# Fitting a nanobody to a helix on a thermonuclease

An exposed helix with greasy side chains among charged ones poses an awkward chemical problem. A binder has to cover the hydrophobic surface without stripping water from nearby charges and leaving them unpaired. Here that surface belongs to a thermonuclease family protein from Propionivibrio, and the binder is a nanobody (VHH).

Target sequence: MSFRVFLKNLYCLIFSLAAGSAPAHADIVSGRVVAITDGNTLTLLDATNRRHKVRLAGIDAPELAQDFGQKARTNLSALAFNRQAVADCREFDRYQRELCLVTVSGKDIGLEQVRNGMAWLYPKFSVDQTPQARADYEQAEFQAKIRRFGLWNSKNPTPPWVWRHGLPEE

Starting nanobody: EVQLVESGGGLVQPGGSLRLSCTASGMTFSIYALGWYRQAPGNQRELAATISSNGFTAYADSVKGRFTISRDKNTVYLQMNSLKPEDTAVYYCHLLENDDDGELYEYWGQGTQVTVSS

In silico complex, binder last:
């Protein structure tokens, strides 16, 4: 949580990197998408020419080296690259990266990644998701799995969090 | 051993109705989804309708508004209304089991014929 959004979004954010608690915040970032890092990470360039690297909340896309990782990145690029986006960032992950709901032309692009079979729901959802938002993401993943969209066209694809920690027999 | 027991197929005139049922038994793990796929002669097997353990449904576009899927425990029902000749196919019960690690295991029934003949 930070004070970068000055007007009234400062209510209760405390964060410390050195002590494990610091000023923290909810933050709205608007800008043009100038980079796609992977299937759930992108960079916005705001009106003051500042770059914001954001991660899509509630989903986990395959790593670039993992099967389907490049396709997930390409799909996110088709949804967002060089377009105006709004990122609503309310949490940090355990590596202190901002987790954001990102919309392009009114479309939740994290939800679109799930709907197209380009990402998993992360097993532990953000506490800021409303029940309706959670249901929409669960429905999208169910549809993608049943219709074998994207990564679901593979038998038992490896989740990215398993990939990062090695094979299950390790 | 997982078993899928299908019933309810048959011959019907266009505009008619049929109700399929499938009962799953012998599962080691929990049901993720239970439903129906269909295969017409010369075509690939395709989704008709399925329902998750949490009640989410998925339908093929060609059957939306005419087919209704429902589940009672380990039994799934497919109500097929306003049947068309294009609905003629073998309908296969399809189970996805979800193990403790999140892996999906797929099982198929023997199929039941639905014939819509004008």
């Amino acid at each position: 949580m930070s004070f970068r959004v000055f007007l009234k979004n400062l209510y209760c954010l405390i964060f410390s990197l050195a002590a494990g608690s610091a000023p923290a915040h909810a933050d709205i970032v608007s800008g043009r998408v100038v980079a796609i890092t992977d299937g759930n990470t992108l960079t916005l360039l705001d009106a003051t020419n500042r770059r914001h690297k954001v991660r899509l909340a509630g989903i986990d896309a395959p790593e670039l080296a993992q099967d389907f990782g490049q396709k997930a990145r390409t799909n996110l690029s088709a949804l967002a690259f060089n377009r105006q986006a709004v990122a609503d960032c309310r949490e940090f992950d355990r590596y202190q990266r901002e987790l954001c709901l990102v919309t392009v032309s009114g479309k939740d692009i994290g939800l679109e990644q799930v709907r197209n079979g380009m990402a998993w729901l992360y097993p532990k959802f953000s506490v800021d998701q409303t029940p309706q938002a959670r249901a929409d993401y669960e429905q999208a993943e169910f549809q993608a799995k049943i219709r074998r969209f994207g990564l679901w066209n593979s038998k038992n694809p490896t989740p990215p969090w398993v990939w990062r920690h090695g094979l299950p027999e390790e | 051993e997982v078993q899928l027991v299908e019933s309810g197929g048959g011959l019907v005139q266009p505009g008619g109705s049929l109700r399929l049922s499938c009962t799953a038994s012998g599962m080691t793990f929990s049901i993720y989804a239970l439903g129906w796929y269909r295969q017409a002669p010369g075509n690939q097997r395709e989704l008709a309708a399925t329902i998750s353990s949490n009640g989410f449904t998925a339908y093929a576009d060609s059957v939306k508004g005419r087919f209704t899927i429902s589940r009672d425990k380990n039994t799934v029902y497919l109500q097929m209304n306003s049947l068309k000749p294009e609905d003629t196919a073998v309908y296969y019960c399809h189970l996805l089991e979800n193990d403790d690690d999140g892996e999906l295991y797929e099982y198929w029934g023997q199929g039941t014929q639905v014939t819509v003949s004008s």

Residues are numbered sequentially along each chain, not by an antibody scheme. All structures and binding effects here are computed predictions, not experimental findings.

The target's helix presents F142 and I146 amid E138, Q139, Q143, K145 and R147, while loops contribute R148, K155, N156, P157 and P159. Each mutant is built on the best design so far, the incumbent, and compared with it.

## 1. A58L

The binder's A58, in CDR2, only grazes the target's F142, Q143 and I146. Engineered into the starting design, A58L is predicted to tighten binding, and it is carried forward.

Leucine packs against Q143, I146 and R147, although the backbone hydrogen bonds from binder T57 to Q143 and binder Y59 to R147 disappear. Covering helix surface that alanine hardly reaches probably outweighs that loss.

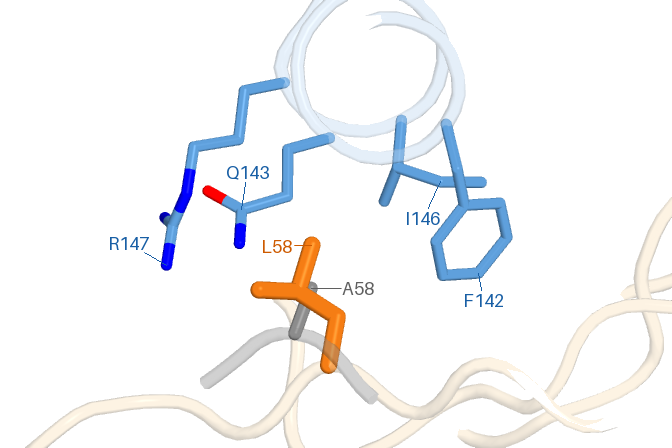
A58L, with the old side chain in gray, the new one in orange, and target F142, Q143, I146 and R147 in blue. The close-ups each come from a single predicted structure, whose polar contacts are dashed; the text follows the consensus of the predictions, so the two can differ.

## 2. A33V+S52A

In CDR1, A33 brushes target F142 and I146, while S52 in CDR2 rests on F142. For A33V+S52A, predicted binding is far lower.

No reliable pose emerges, so contacts cannot explain the drop. A branched valine may crowd F142, or the serine hydroxyl may matter.

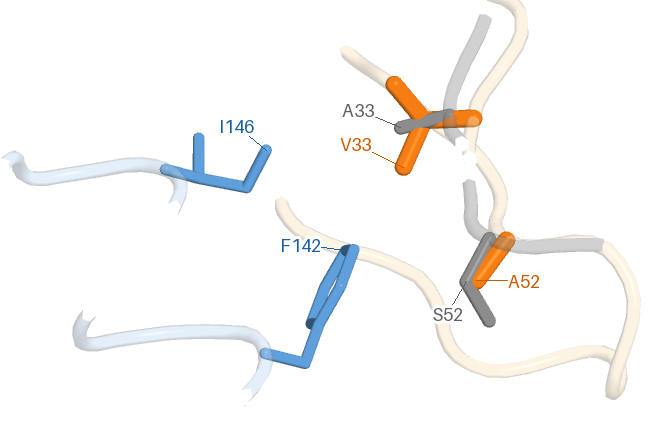
A33V+S52A beside target F142 and I146.

## 3. A33P+I51V

Binder A33 lightly touches target F142 and I146, and I51 in CDR2 just reaches F142. In the model, A33P+I51V leaves the nanobody binding much less tightly.

Proline presses against F142 and I146, while V51 stays marginal. The pose shifts: binder L104 meets target P157, but binder Y32 leaves F142 and K145, and framework L47 leaves I146. The new packing seems to come at the expense of a better overall fit.

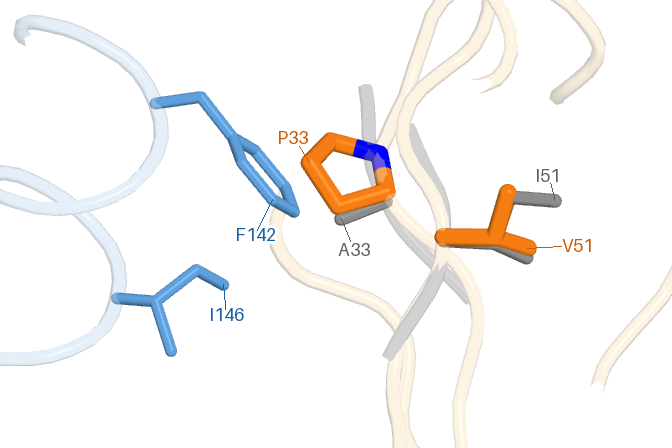
A33P+I51V with target F142 and I146.

## 4. L96I

L96, in CDR3, makes glancing contact with target I146. What L96I does to predicted binding is leave it about as is, and the incumbent stays.

Isoleucine also skims I146, which suggests that moving the branch adds no useful reach. A new backbone hydrogen bond from binder L104 to target N156 brings no evident benefit.

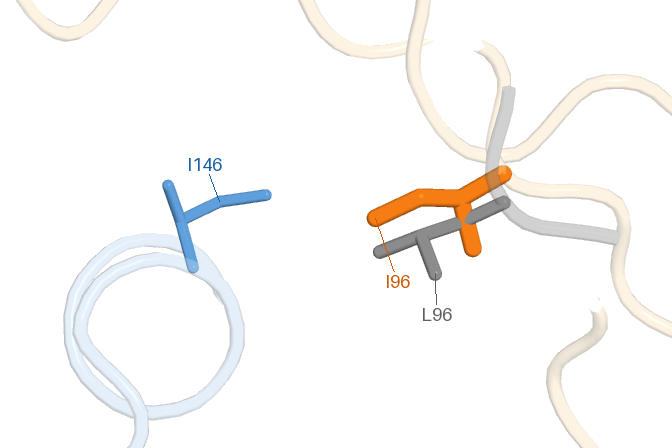
L96I next to target I146.

## 5. A33W+E103L

Binder A33 sits at the edge of target F142 and I146, and E103 in CDR3 grazes target N156. The A33W+E103L mutant is one to drop, with far worse computed binding.

Its placement on the target is uncertain. Tryptophan may be too large for the space beside the helix, but replacing a charge with leucine could also contribute.

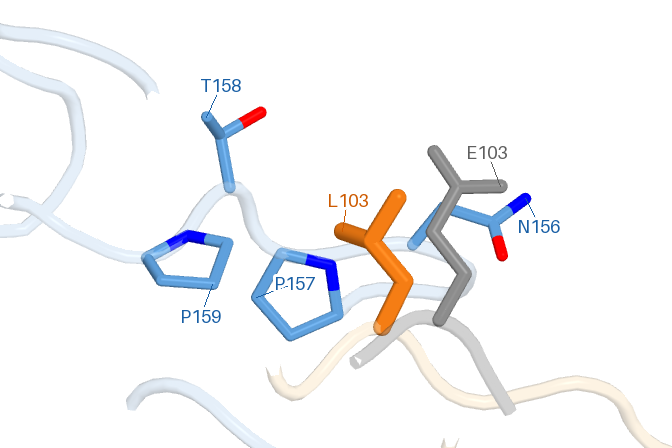
E103L with target N156, P157, T158 and P159.

## 6. S52M+L58S

Binder S52 lies against target F142, and L58 against Q143, I146 and R147. What happens to modelled binding with S52M+L58S is that it falls sharply.

There is no dependable pose to inspect. Serine plausibly gives up what leucine gained over alanine at 58, and methionine may overfill position 52.

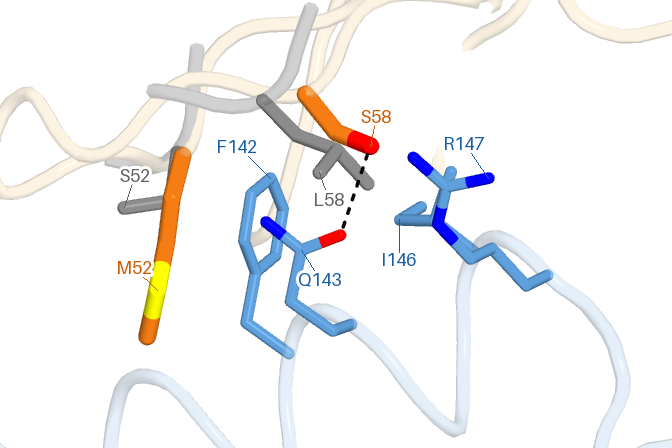
S52M+L58S with target F142, Q143, I146 and R147.

## 7. L96E+D101G

In CDR3, L96 brushes target I146, and D101 brushes target P159 and V162. Introduced into the incumbent, L96E+D101G is predicted to loosen binding greatly.

The model settles on no clear complex. A carboxylate near hydrophobic I146 could be costly to desolvate, and glycine could make the loop floppier.

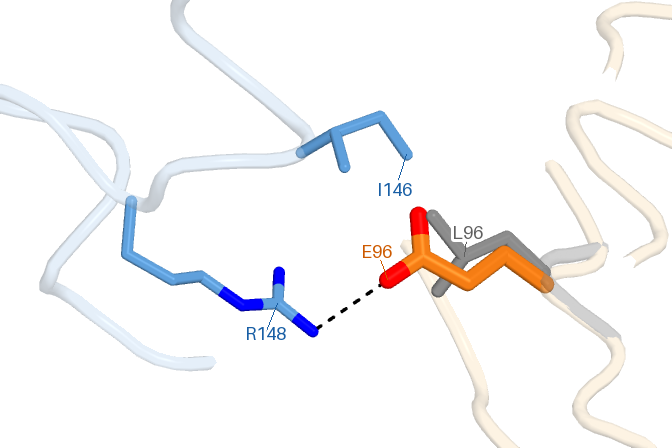
L96E near target I146 and R148.

## 8. T50F+S52T

In CDR2, T50 packs against target I146 and S52 against F142. For T50F+S52T, expected binding is much lower.

With no trustworthy pose, the reason is a guess. Both original side chains already meet the helix, so larger ones may keep it from seating.

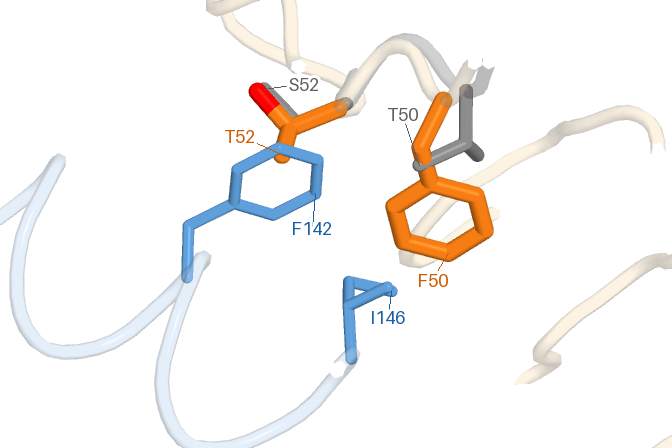
T50F+S52T laid onto the incumbent's pose, with target F142 and I146.

## 9. F56L+N98S

F56 in CDR2 spreads over target A135, E138, Q139 and F142, whereas N98 in CDR3 has no lasting target contact. By prediction, F56L+N98S leaves the nanobody binding more tightly, and both substitutions join the incumbent.

L56 keeps to E138 and F142, and S98 remains off the interface. Binder A33 now packs against F142, while L58 lets go of R147. Leucine may suit this partly polar stretch better than a broad ring does, though an indirect effect of S98 is also possible.

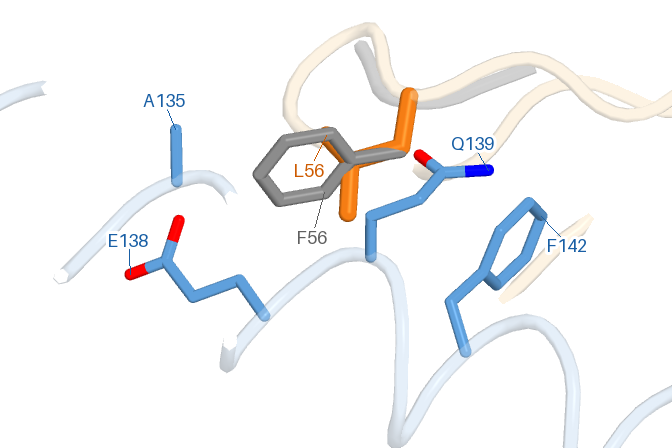
F56L with target A135, E138, Q139 and F142.

## 10. Y32A+L58M

Y32 in CDR1 covers target F142 and K145, and binder L58 now lies across F142, Q143 and I146. What Y32A+L58M does to computed binding is weaken it severely.

A32 scarcely reaches F142, M58 contacts Q143, I146 and R147, and binder L104 comes off K145. Both substitutions withdraw packing from F142, a likely cause of the loss.

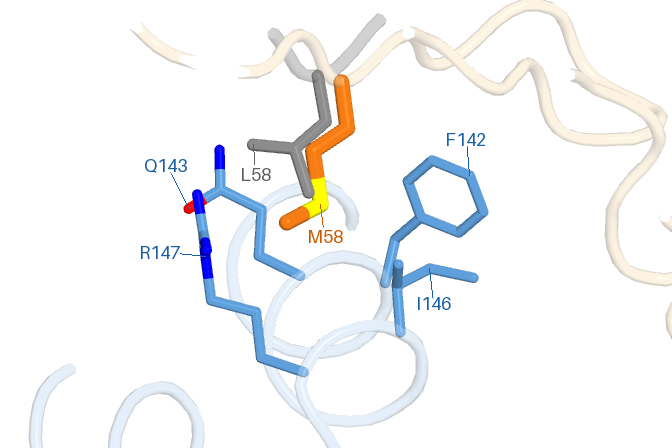
L58M with target F142, Q143, I146 and R147.

## 11. N54A+L104I

N54 in CDR2 skims target E138, and L104 in CDR3 leans on target K145. The N54A+L104I mutant is set aside, as it is predicted to bind worse.

A54 has no stable contact, and I104 only grazes target N156. Leucine's shape may fit the hydrocarbon stem of K145 better, although the loss of asparagine could share the blame.

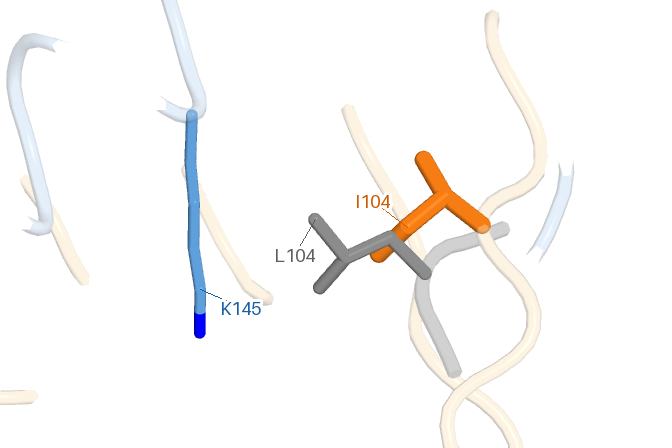
L104I beside target K145.

## 12. L58Y+L96Y

Binder L58 covers target F142, Q143 and I146, while L96 just reaches I146. What happens to predicted binding with L58Y+L96Y is that it goes down.

Y58 packs against F142, I146 and R147. Binder Y96 and Y37 hydrogen-bond to target R148, and binder E103 meets P159. However, binder A33 and T50 lose their packing with F142, and T57 loses its backbone hydrogen bond to Q139. The larger rings appear to gain loop contacts at the cost of a close fit on the helix.

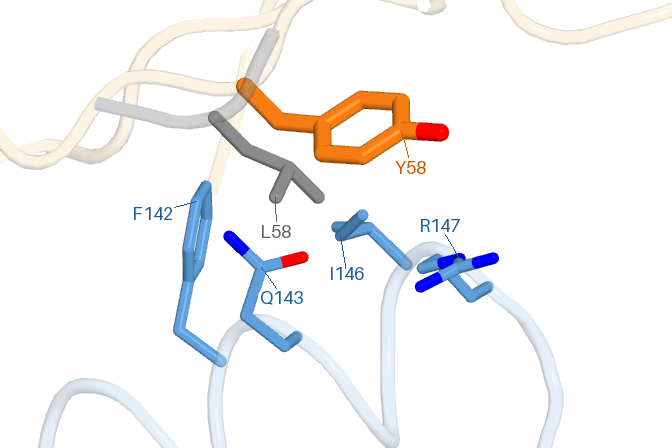
L58Y with target F142, Q143, I146 and R147.

## 13. T50Y+S52M

Binder T50 sits against target F142 and I146, with S52 also on F142. Built into the incumbent, T50Y+S52M loosens modelled binding drastically.

No convincing pose results. As with T50F+S52T, crowding is plausible, but neither position is tested alone.

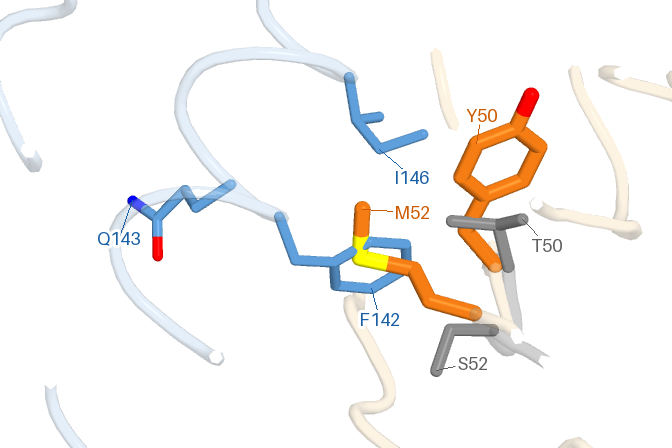
T50Y+S52M laid onto the incumbent's pose, with target F142, Q143 and I146.

## 14. L96M+D101N

Binder L96 has only slight contact with target I146, as does D101 with target P159. For L96M+D101N, predicted binding is higher, and this mutant becomes the incumbent.

M96 packs against I146, while N101 brushes N156, P157 and P159. Binder L104 gains packing and a backbone hydrogen bond with target R148, though binder A33 eases off F142 and L47 off I146. Flexible, unbranched methionine may reach where leucine and isoleucine do not, and removing the charge at 101 may also help CDR3 settle.

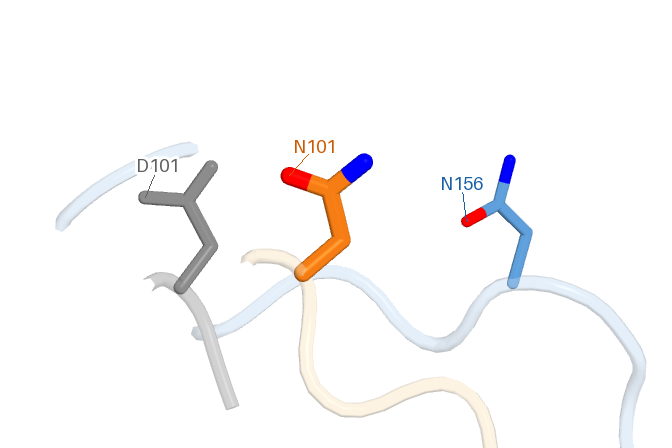
D101N near target N156.

## 15. F29Y+M96L

F29 in CDR1 makes no persistent target contact, and binder M96 rests on target I146. According to the model, F29Y+M96L leaves the nanobody binding less tightly.

Y29 stays off the target, and L96 merely grazes I146 and R148. Target R148 loses its backbone hydrogen bond with binder L104 and its salt bridge with binder E106. Since N101 is still present, this suggests a role for methionine, although F29Y prevents a clean test.

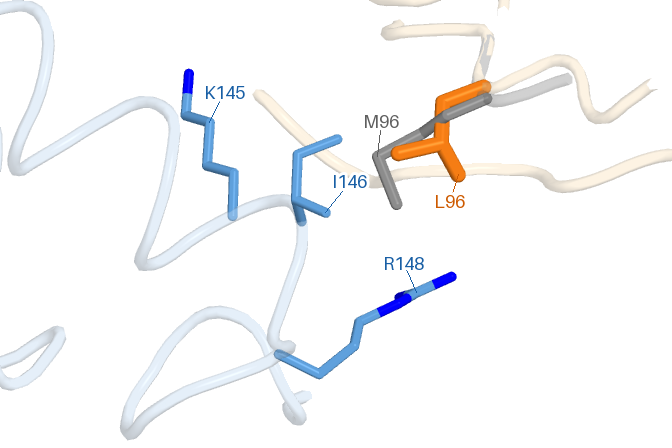
M96L with target K145, I146 and R148.

## 16. T28R+S53T

Neither T28 in CDR1 nor S53 in CDR2 touches the target consistently. What T28R+S53T does to expected binding is leave it essentially unchanged, so the incumbent stays.

R28 and T53 also lack steady contacts, which probably explains why even an added charge matters so little.

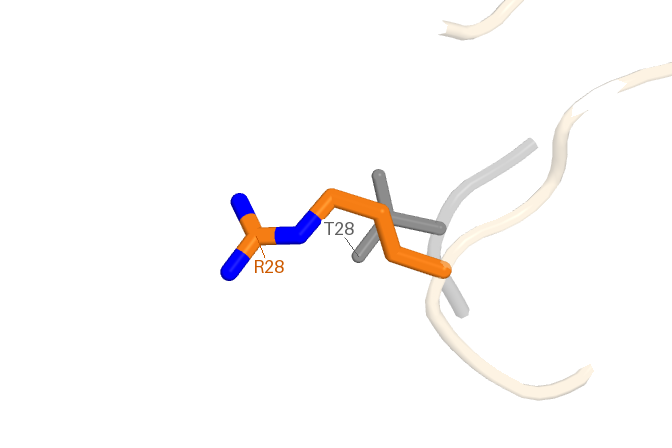
T28R, with no target residue close enough to draw.

## The resulting design

The best design is A58L+F56L+N98S+L96M+D101N. It is predicted to bind far better than the starting nanobody, and its interface is modelled with confidence.

Final sequence: EVQLVESGGGLVQPGGSLRLSCTASGMTFSIYALGWYRQAPGNQRELAATISSNGLTLYADSVKGRFTISRDKNTVYLQMNSLKPEDTAVYYCHLMESDDNGELYEYWGQGTQVTVSS

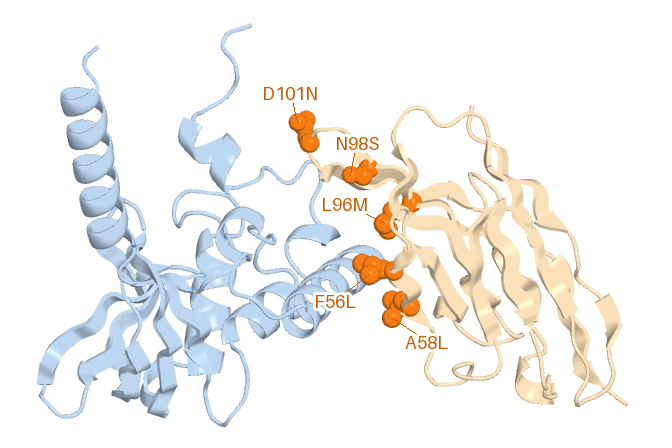
The whole final complex, with the target in pale blue, the binder in pale orange, and side chains that differ from the start as orange spheres.

## What this target wants

The predictions favor a close fit around target F142 and I146. Binder Y32, T50, S52, L56 and L58 surround F142, while T50, L58 and M96 cover I146, and T57 makes a backbone hydrogen bond to Q139. Leucine at 58 has the clearest support, because its gain comes from a lone substitution. Paired substitutions point less directly to an aromatic ring at 32, small side chains at 33, 50 and 52, leucine at 56 and methionine at 96.

At the polar rim, the favored design uses CDR3. Leucine at 104 lies against target K145 and R148 and makes a backbone hydrogen bond to R148. The acidic E106 pairs with that same arginine, and E103 rests against K155 and N156.

The models argue against adding bulk at 33, 50 or 52, shrinking 32 or 58, or placing an acid at 96, though each warning comes from double mutants. Above all, they disfavor gaining loop contacts in a way that unsettles the packing around F142.